# Designing a minibinder against ribosomal protein L7/L12

The surface covered by the binder was largely helical, with leucines and isoleucines in one region and a mix of hydrophobic and charged side chains in another. It belonged to LSU ribosomal protein L7/L12 (P1/P2) from Candidatus Vidania fulgoroideae.

Target sequence: MKKNNIDILIKSLSKLTLKEILCLTDKLSKKFKIKNIENFSNNSNIEEKKNTKEEIKNVNIILQSVGNSSKLSLIRIIREITNIGLKEAKDITDKVPCVIANNINIDKYKEIEEKFNKIGAVIKIE

The starting design, a 92-residue minibinder, lay against it with two helices: SARMNSYRELERMALQQLENERILLIIYRVLMGGLRRYIRAAGGRDPYLKRVLRRTQRIYRMTQREYRFTQRFLREVRRSMRIQRRRERAAQ

This is the structural model for those sequences.
């Protein structure tokens, strides 16, 4: 964004009414999914099915779609999970849909799913 | 080289992300200032506006953490580029 456009933006934002401020903060929170990450948990989908006897399972994780997620955020999460290099992680993000990790303990899957959901990406177990 | 081109693309993306995050931080700072003015005008007794302000402050702090992460990511990319340049020269 050009410097002149930023100054115009700041001036306009400083003039907003209360209603406009409330609307803008709400839209920004929803569009970027920042506020809701800690308040909603995908765990509610898994919720109370406790005690189906849990087998220890290793699963493969497929990055199904990336939505509007940033490539940098995808690379960050992939490297955190797999500890591979920058180029290799970038190459994975260019090949979606693809398997991103093999033989992951099912107990870790929920944490990984939450990280991808935060940024708007969808993963699956195969 | 293809590896160097990948690093250049990552650098470009990180720089764009830093600019986007910087702009977001400016926006949230101005909005928080506006919210504080309205809360003062209401005598500090509007619990709804206070909740909106606290939520906006949390989002601002989260965006600050993302900005710092993107800075570290950019440094890591630039380090990888320097290492790769040396390897390519040594192979001549």
């Amino acid at each position: 964004m050009k410097k002149n456009n930023i100054d115009i933006l700041i001036k306009s934002l400083s003039k907003l009414t209360l209603k406009e401020i409330l609307c803008l903060t709400d839209k920004l929170s929803k569009k970027f999914k920042i506020k809701n990450i800690e308040n909603f948990s995908n765990n509610s989908n898994i919720e109370e099915k406790k005690n189906t006897k849990e087998e220890i399972k290793n699963v493969n994780i497929i990055l199904q779609s990336v939505g509007n997620s940033s490539k940098l955020s995808l690379i960050r999460i992939i490297r955190e999970i797999t500890n591979i290099g920058l180029k290799e992680a970038k190459d994975i993000t260019d090949k979606v849909p693809c398997v991103i990790a093999n033989n992951i303990n099912i107990d870790k899957y929920k944490e990984i799913e939450e990280k991808f959901n935060k940024i708007g990406a969808v993963i699956k177990i195969e | 080289s293809a590896r160097m081109n990948s690093y250049r693309e990552l650098e470009r993306m990180a720089l764009q992300q830093l600019e986007n995050e910087r702009i977001l931080l400016i926006i949230y700072r101005v909005l928080m200032g506006g919210l504080r003015r309205y809360i003062r005008a209401a005598g500090g007794r509007d619990p709804y506006l206070k909740r909106v302000l606290r939520r906006t402050q949390r989002i601002y702090r989260m965006t600050q953490r993302e900005y710092r992460f993107t800075q570290r990511f950019l440094r890591e990319v630039r380090r990888s580029m320097r290492i790769q340049r040396r390897r390519e020269r040594a192979a001549q």

All structures, and all verdicts on whether binding rose, fell or held steady, came from computation rather than measurement. Each trial made substitutions in the template, the best binder so far.

1. The first trial combined Leu10Glu, Phe73Leu and Ser80Asp. Leu10, in helix 1, had rested on the target's Leu86 and Lys90. In helix 2, Phe73 had covered target Leu72, Ile75 and Leu86, while Ser80 grazed Leu86. The variant was a far poorer predicted binder and could not be placed reliably. Two new charges and a smaller side chain probably spoiled this hydrophobic patch.

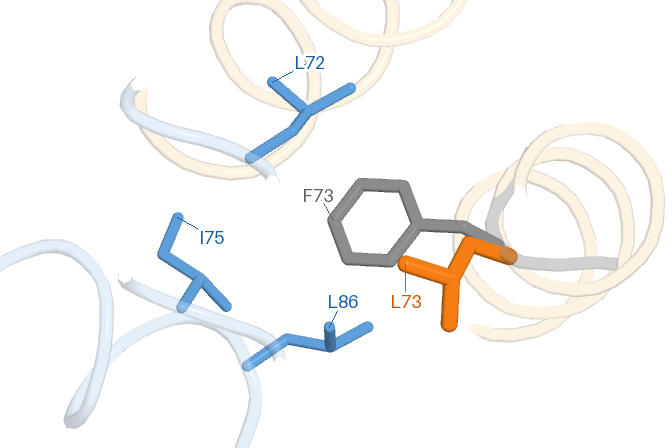
Phe73Leu overlaid on the template's pose, with the old side chain gray, the new one orange, and target Leu72, Ile75 and Leu86 blue. In every panel, a dashed line is a polar contact in that particular model; the text counts only contacts that most of the models share.

2. Leu10Glu was next paired with Tyr38Met. Tyr38, late in helix 1, had lain against target Thr17, Leu18 and Ile21 and hydrogen-bonded to the Leu18 backbone. Predicted binding was greatly reduced, with no trustworthy pose. The carboxylate beside target Leu86 was a recurring suspect, though the methionine could have contributed.

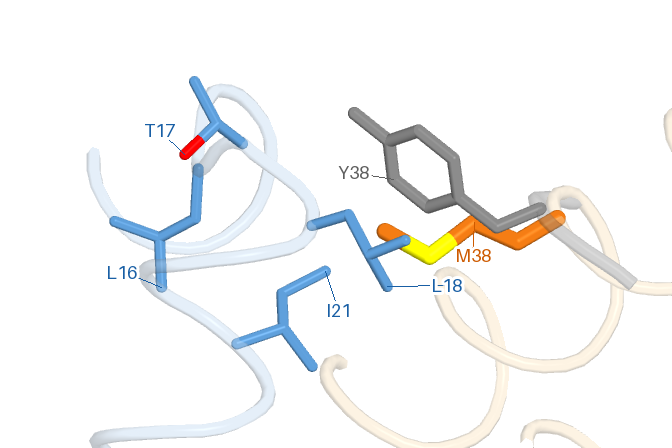
Tyr38Met overlaid on the template's pose, beside target Leu16, Thr17, Leu18 and Ile21.

3. Glu9Lys, Ile27Thr and Val52Ala came together. Glu9 had formed a salt bridge with target Lys90, Ile27 had touched target Leu9 and Leu13, and Val52 had met target Leu22. The combination was predicted to impair binding severely, and its placement was uncertain. Charge repulsion and lost hydrophobic surface were both plausible causes.

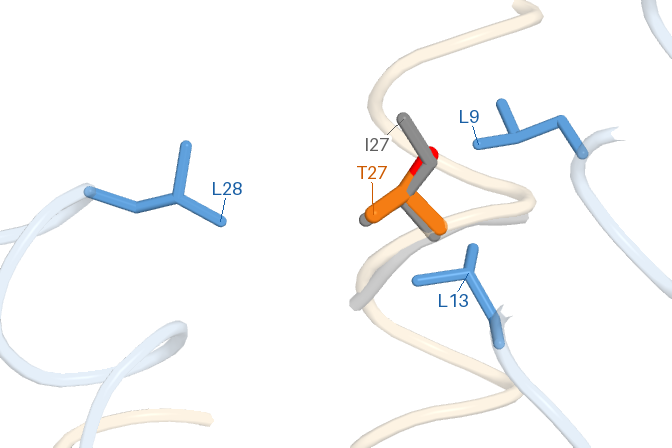
Ile27Thr with target Leu9, Leu13 and Leu28.

4. This trial made Leu24Val, Tyr38Gln and Met62Glu. The binder's Leu24 had touched target Phe32, Tyr38 had sat by target Leu18, and Met62 had met target Ile34. Predicted binding was essentially unchanged, so the template stayed. Val24 reached both Phe32 and Ile34, Gln38 hydrogen-bonded to the target's Leu16 backbone, and Glu62 brushed target Lys35. The ring at position 38 appeared dispensable.

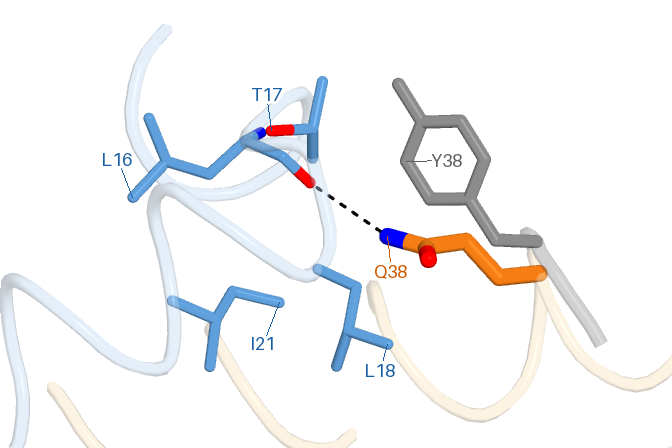
Tyr38Gln beside target Leu16, Thr17, Leu18 and Ile21.

5. Leu31Val and Phe69Val shrank two side chains. Leu31 had nestled among target Ile21, Leu24 and Thr25, and Phe69 had leaned on target Arg76. The pair was predicted to be harmless but was not adopted. Of those partners, Val31 kept only Leu24, while Val69 still met Arg76. Smaller hydrophobic residues apparently sufficed.

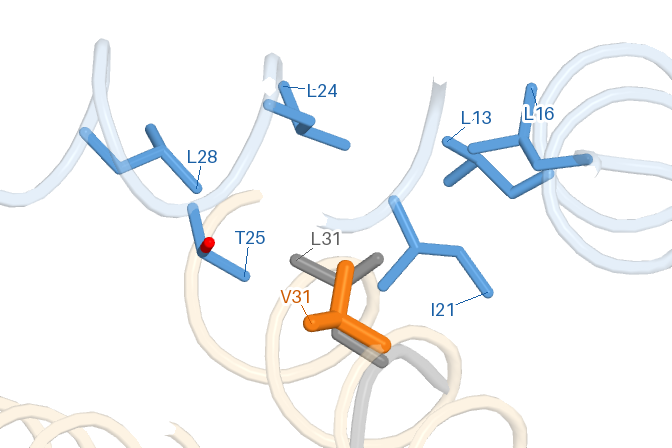
Leu31Val among target Leu13, Leu16, Ile21, Leu24, Thr25 and Leu28.

6. Ala2Gln and Val77Trp enlarged residues that had only skimmed the target, at Lys87 and Leu86 respectively. These were expected to hurt badly, and no dependable pose emerged. Such light contacts did not explain the loss, although tryptophan may have crowded the patch around Leu86.

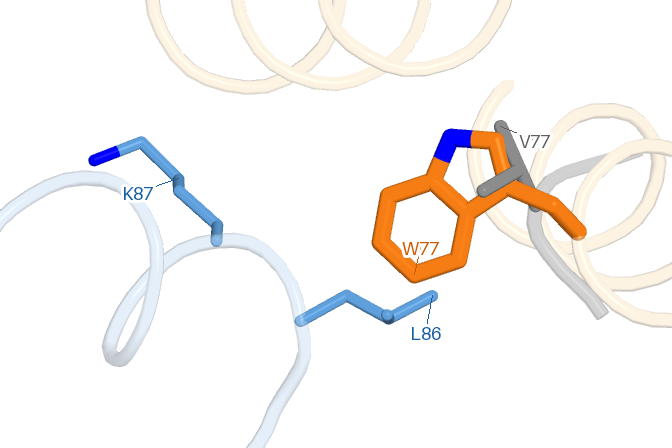
Val77Trp overlaid on the template's pose, near target Leu86 and Lys87.

7. Glu9Gln, Leu10Glu and Leu31Met altered the salt bridge to target Lys90, the neighboring contact with target Leu86, and the packing around target Ile21. The result was a much poorer predicted binder, again without a credible pose. Every variant carrying Glu10 had fared this way, suggesting that charge was unwelcome there, but that substitution was never tested alone.

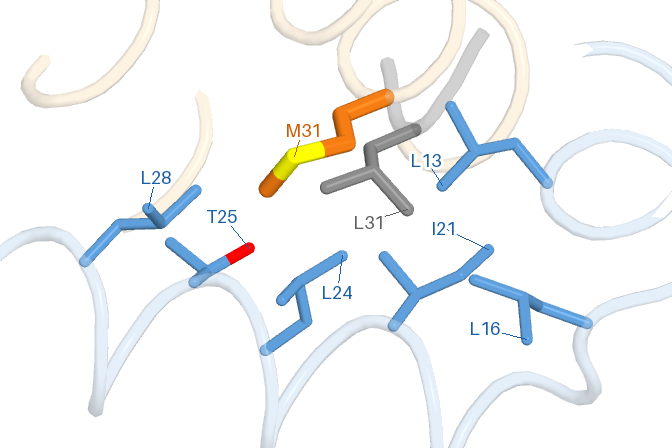
Leu31Met among target Leu13, Leu16, Ile21, Leu24, Thr25 and Leu28.

8. Tyr7Asn and Tyr48Arg replaced two aromatic residues. Tyr7 had brushed target Leu86 and Lys87, while Tyr48 had rested on target Leu22. The change was predicted to be harmful and was dropped. Asn7 still grazed Leu86, but Arg48 found no lasting partner. Losing the ring against Leu22 seemed the likelier cause.

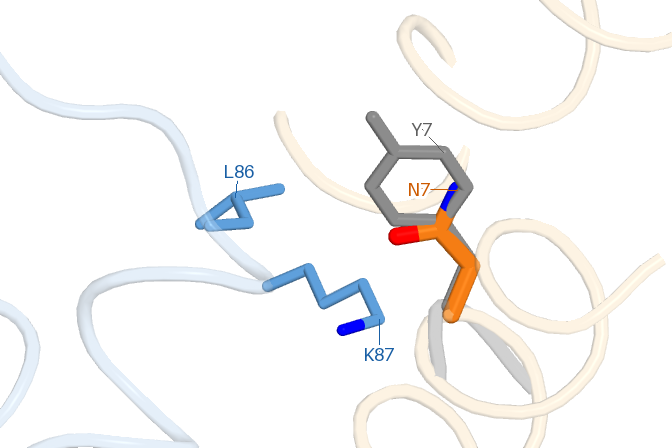
Tyr7Asn near target Leu86 and Lys87.

9. Thr56Asp and Thr70Asn changed two helix 2 threonines that had lightly touched target Thr25 and Leu72, respectively. Predicted binding was improved, and this variant became the template. Asp56 settled against Thr25, while Asn70 made no persistent contact. The binder's unchanged Arg55 gained hydrogen bonds to Thr25 and its backbone, plus a salt bridge with target Asp26. This polar network may have supplied the gain, though neither substitution could be credited separately.

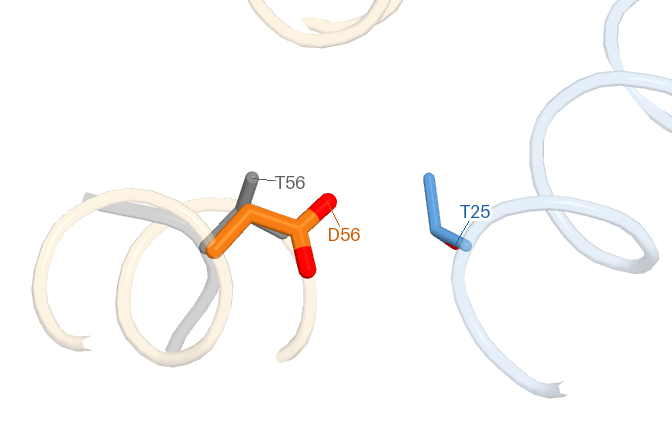
Thr56Asp beside target Thr25.

10. Arg8Gln and Leu24Asn followed in helix 1. Arg8 had had no regular partner, and Leu24 had touched target Phe32. Predicted binding stayed about level, and the template was retained. Gln8 remained clear of the target, Asn24 still met Phe32, and the binder's Tyr28 now reached that ring too. Position 24 seemed not to require a hydrophobic side chain.

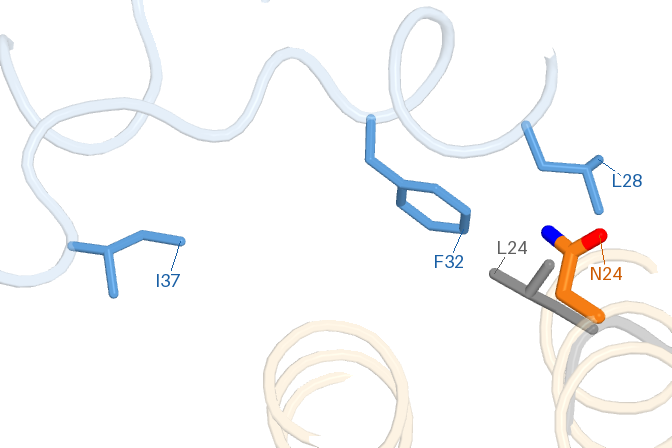
The binder's Leu24Asn with target Leu28, Phe32 and Ile37.

11. Ser6Ala, Tyr38Asn and Met62Ala were tried together. Ser6 had touched target Lys87, Tyr38 had held its place on target Thr17, Leu18 and Ile21, and Met62 by now lacked a stable contact. This was a better predicted binder and took over as the template. Ala6 kept Lys87, Asn38 touched only Leu18, and Ala62 met target Phe32. Alanine's preference for helices, or a closer fit at Phe32, may have helped, but the contributions could not be separated.

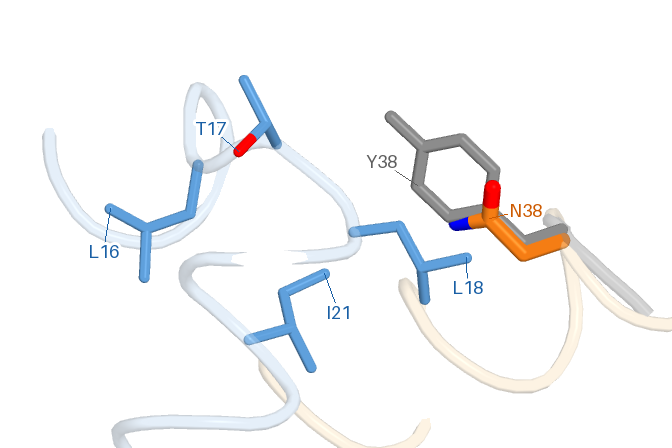
Tyr38Asn beside target Leu16, Thr17, Leu18 and Ile21.

12. Glu19Ser and Tyr28Leu came next. Glu19 had skimmed target Lys2, and Tyr28 had lain on the target's Leu28. The pair was predicted to impair binding and was set aside. Ser19 lost contact, and the new leucine merely grazed target Thr25. The binder shifted, gaining contacts around target Phe32 but losing others with target Leu9 and Ile10. The tyrosine ring may have helped seat helix 1.

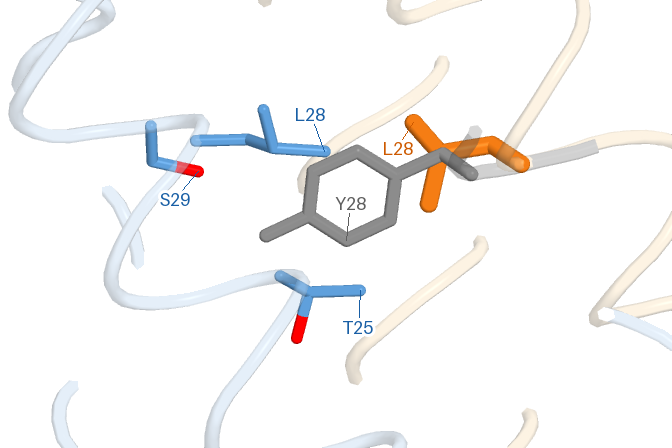
The binder's Tyr28Leu with target Thr25, Leu28 and Ser29.

13. Ala2Glu and Glu66Asp altered a glancing contact with target Lys87 and a salt bridge with target Arg76. They were predicted to be harmless, without displacing the template. Glu2 still skimmed Lys87, and Asp66 preserved the bridge. The shorter acid could apparently reach its partner in this setting.

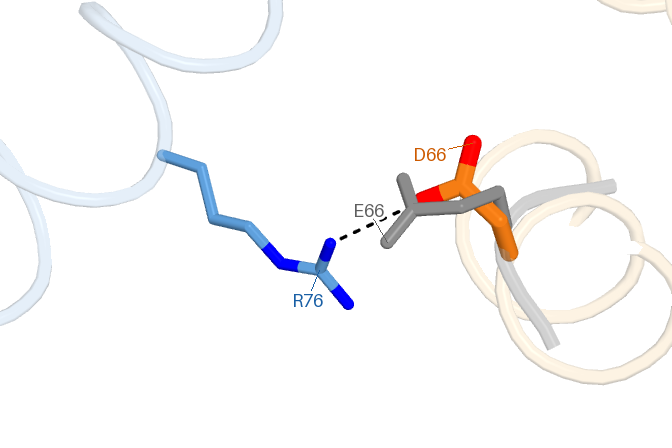
Glu66Asp with target Arg76.

14. Ala14Val was combined with Arg55Ser. Ala14 had brushed target Leu72, while Arg55 had hydrogen-bonded to target Thr25 and Ser29 and paired with target Asp26. Predicted binding was reduced, and the template stood. Val14 pressed against Leu72 and Asp56 gained a hydrogen bond to Thr25, but Ser55 held no partner and the binder's Phe73 lost Leu72. Serine was probably too short to sustain the polar network, though valine may also have disturbed the packing.

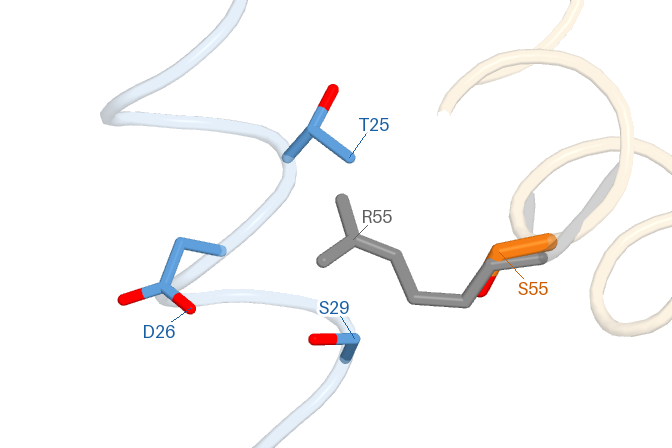
Arg55Ser with target Thr25, Asp26 and Ser29.

15. This trial made Thr63Ile, Glu66Asp and Glu76Asp. Thr63 had had no settled contact, Glu66 had paired with target Arg76, and Glu76 had paired with target Arg79 while touching target Leu86. The set was expected to hurt and was not kept. Ile63 grazed target Ile37, Asp76 only brushed Leu86, and both salt bridges vanished. Since Asp66 had been tolerated earlier, shortening Glu76, or both acids at once, was the likelier problem.

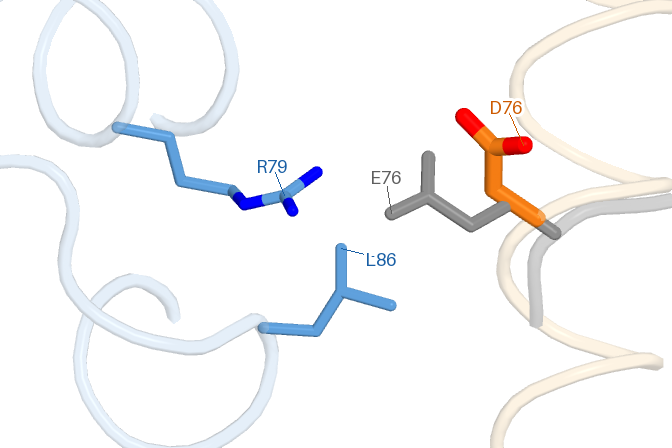
Glu76Asp with target Arg79 and Leu86.

16. Arg55Lys and Glu76Lys replaced the arginine engaging target Thr25, Asp26 and Ser29 and the glutamate paired with target Arg79. The variant was a poorer predicted binder, leaving the template in place. Lys55 kept only a hydrogen bond to Ser29, and Lys76 put a positive charge near Arg79. Repulsion probably mattered, as perhaps did lysine's inability to match arginine's spread of hydrogen bonds.

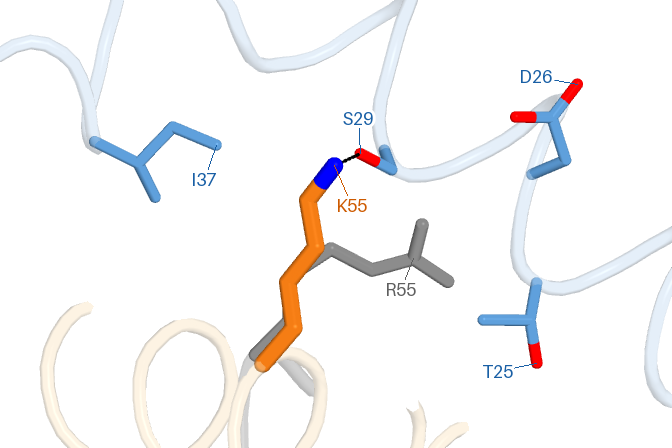
Arg55Lys with target Thr25, Asp26, Ser29 and Ile37.

The best design was the one from trial 11, carrying Ser6Ala, Tyr38Asn, Thr56Asp, Met62Ala and Thr70Asn. It was a far better predicted binder than the starting design, with a confidently modelled interface.

Final sequence: SARMNAYRELERMALQQLENERILLIIYRVLMGGLRRNIRAAGGRDPYLKRVLRRDQRIYRATQREYRFNQRFLREVRRSMRIQRRRERAAQ

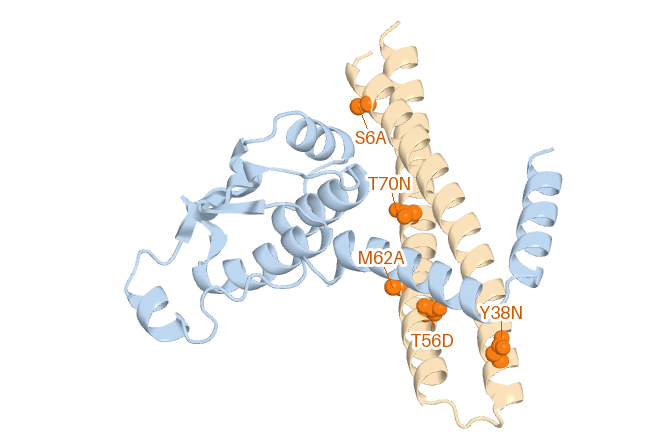
The final complex, with the target pale blue, the binder pale orange, and side chains that differ from the start shown as orange spheres.

Because substitutions always came in groups, the lessons for single positions remained inferences. The predictions favored hydrophobic binder residues in two regions: Leu10, Phe73 and Val77 around target Leu86, and Ile27, Tyr28, Tyr48 and Val52 along the target's leucine-rich helices. They also favored long, complementary charged side chains, with Arg55 at target Thr25, Asp26 and Ser29, Glu76 at target Arg79, and Glu9 at target Lys90. Asp56 accompanied the arginine network, and an acid at position 66 suited target Arg76.

Binder positions 24, 31, 38, 62 and 69 accepted smaller side chains. The changes to avoid, as modelled, were charge at position 10, great bulk at 77, loss of the rings at 28 and 48, shortening of Arg55 or Glu76, and positive charges facing the target's Arg79 or Lys90.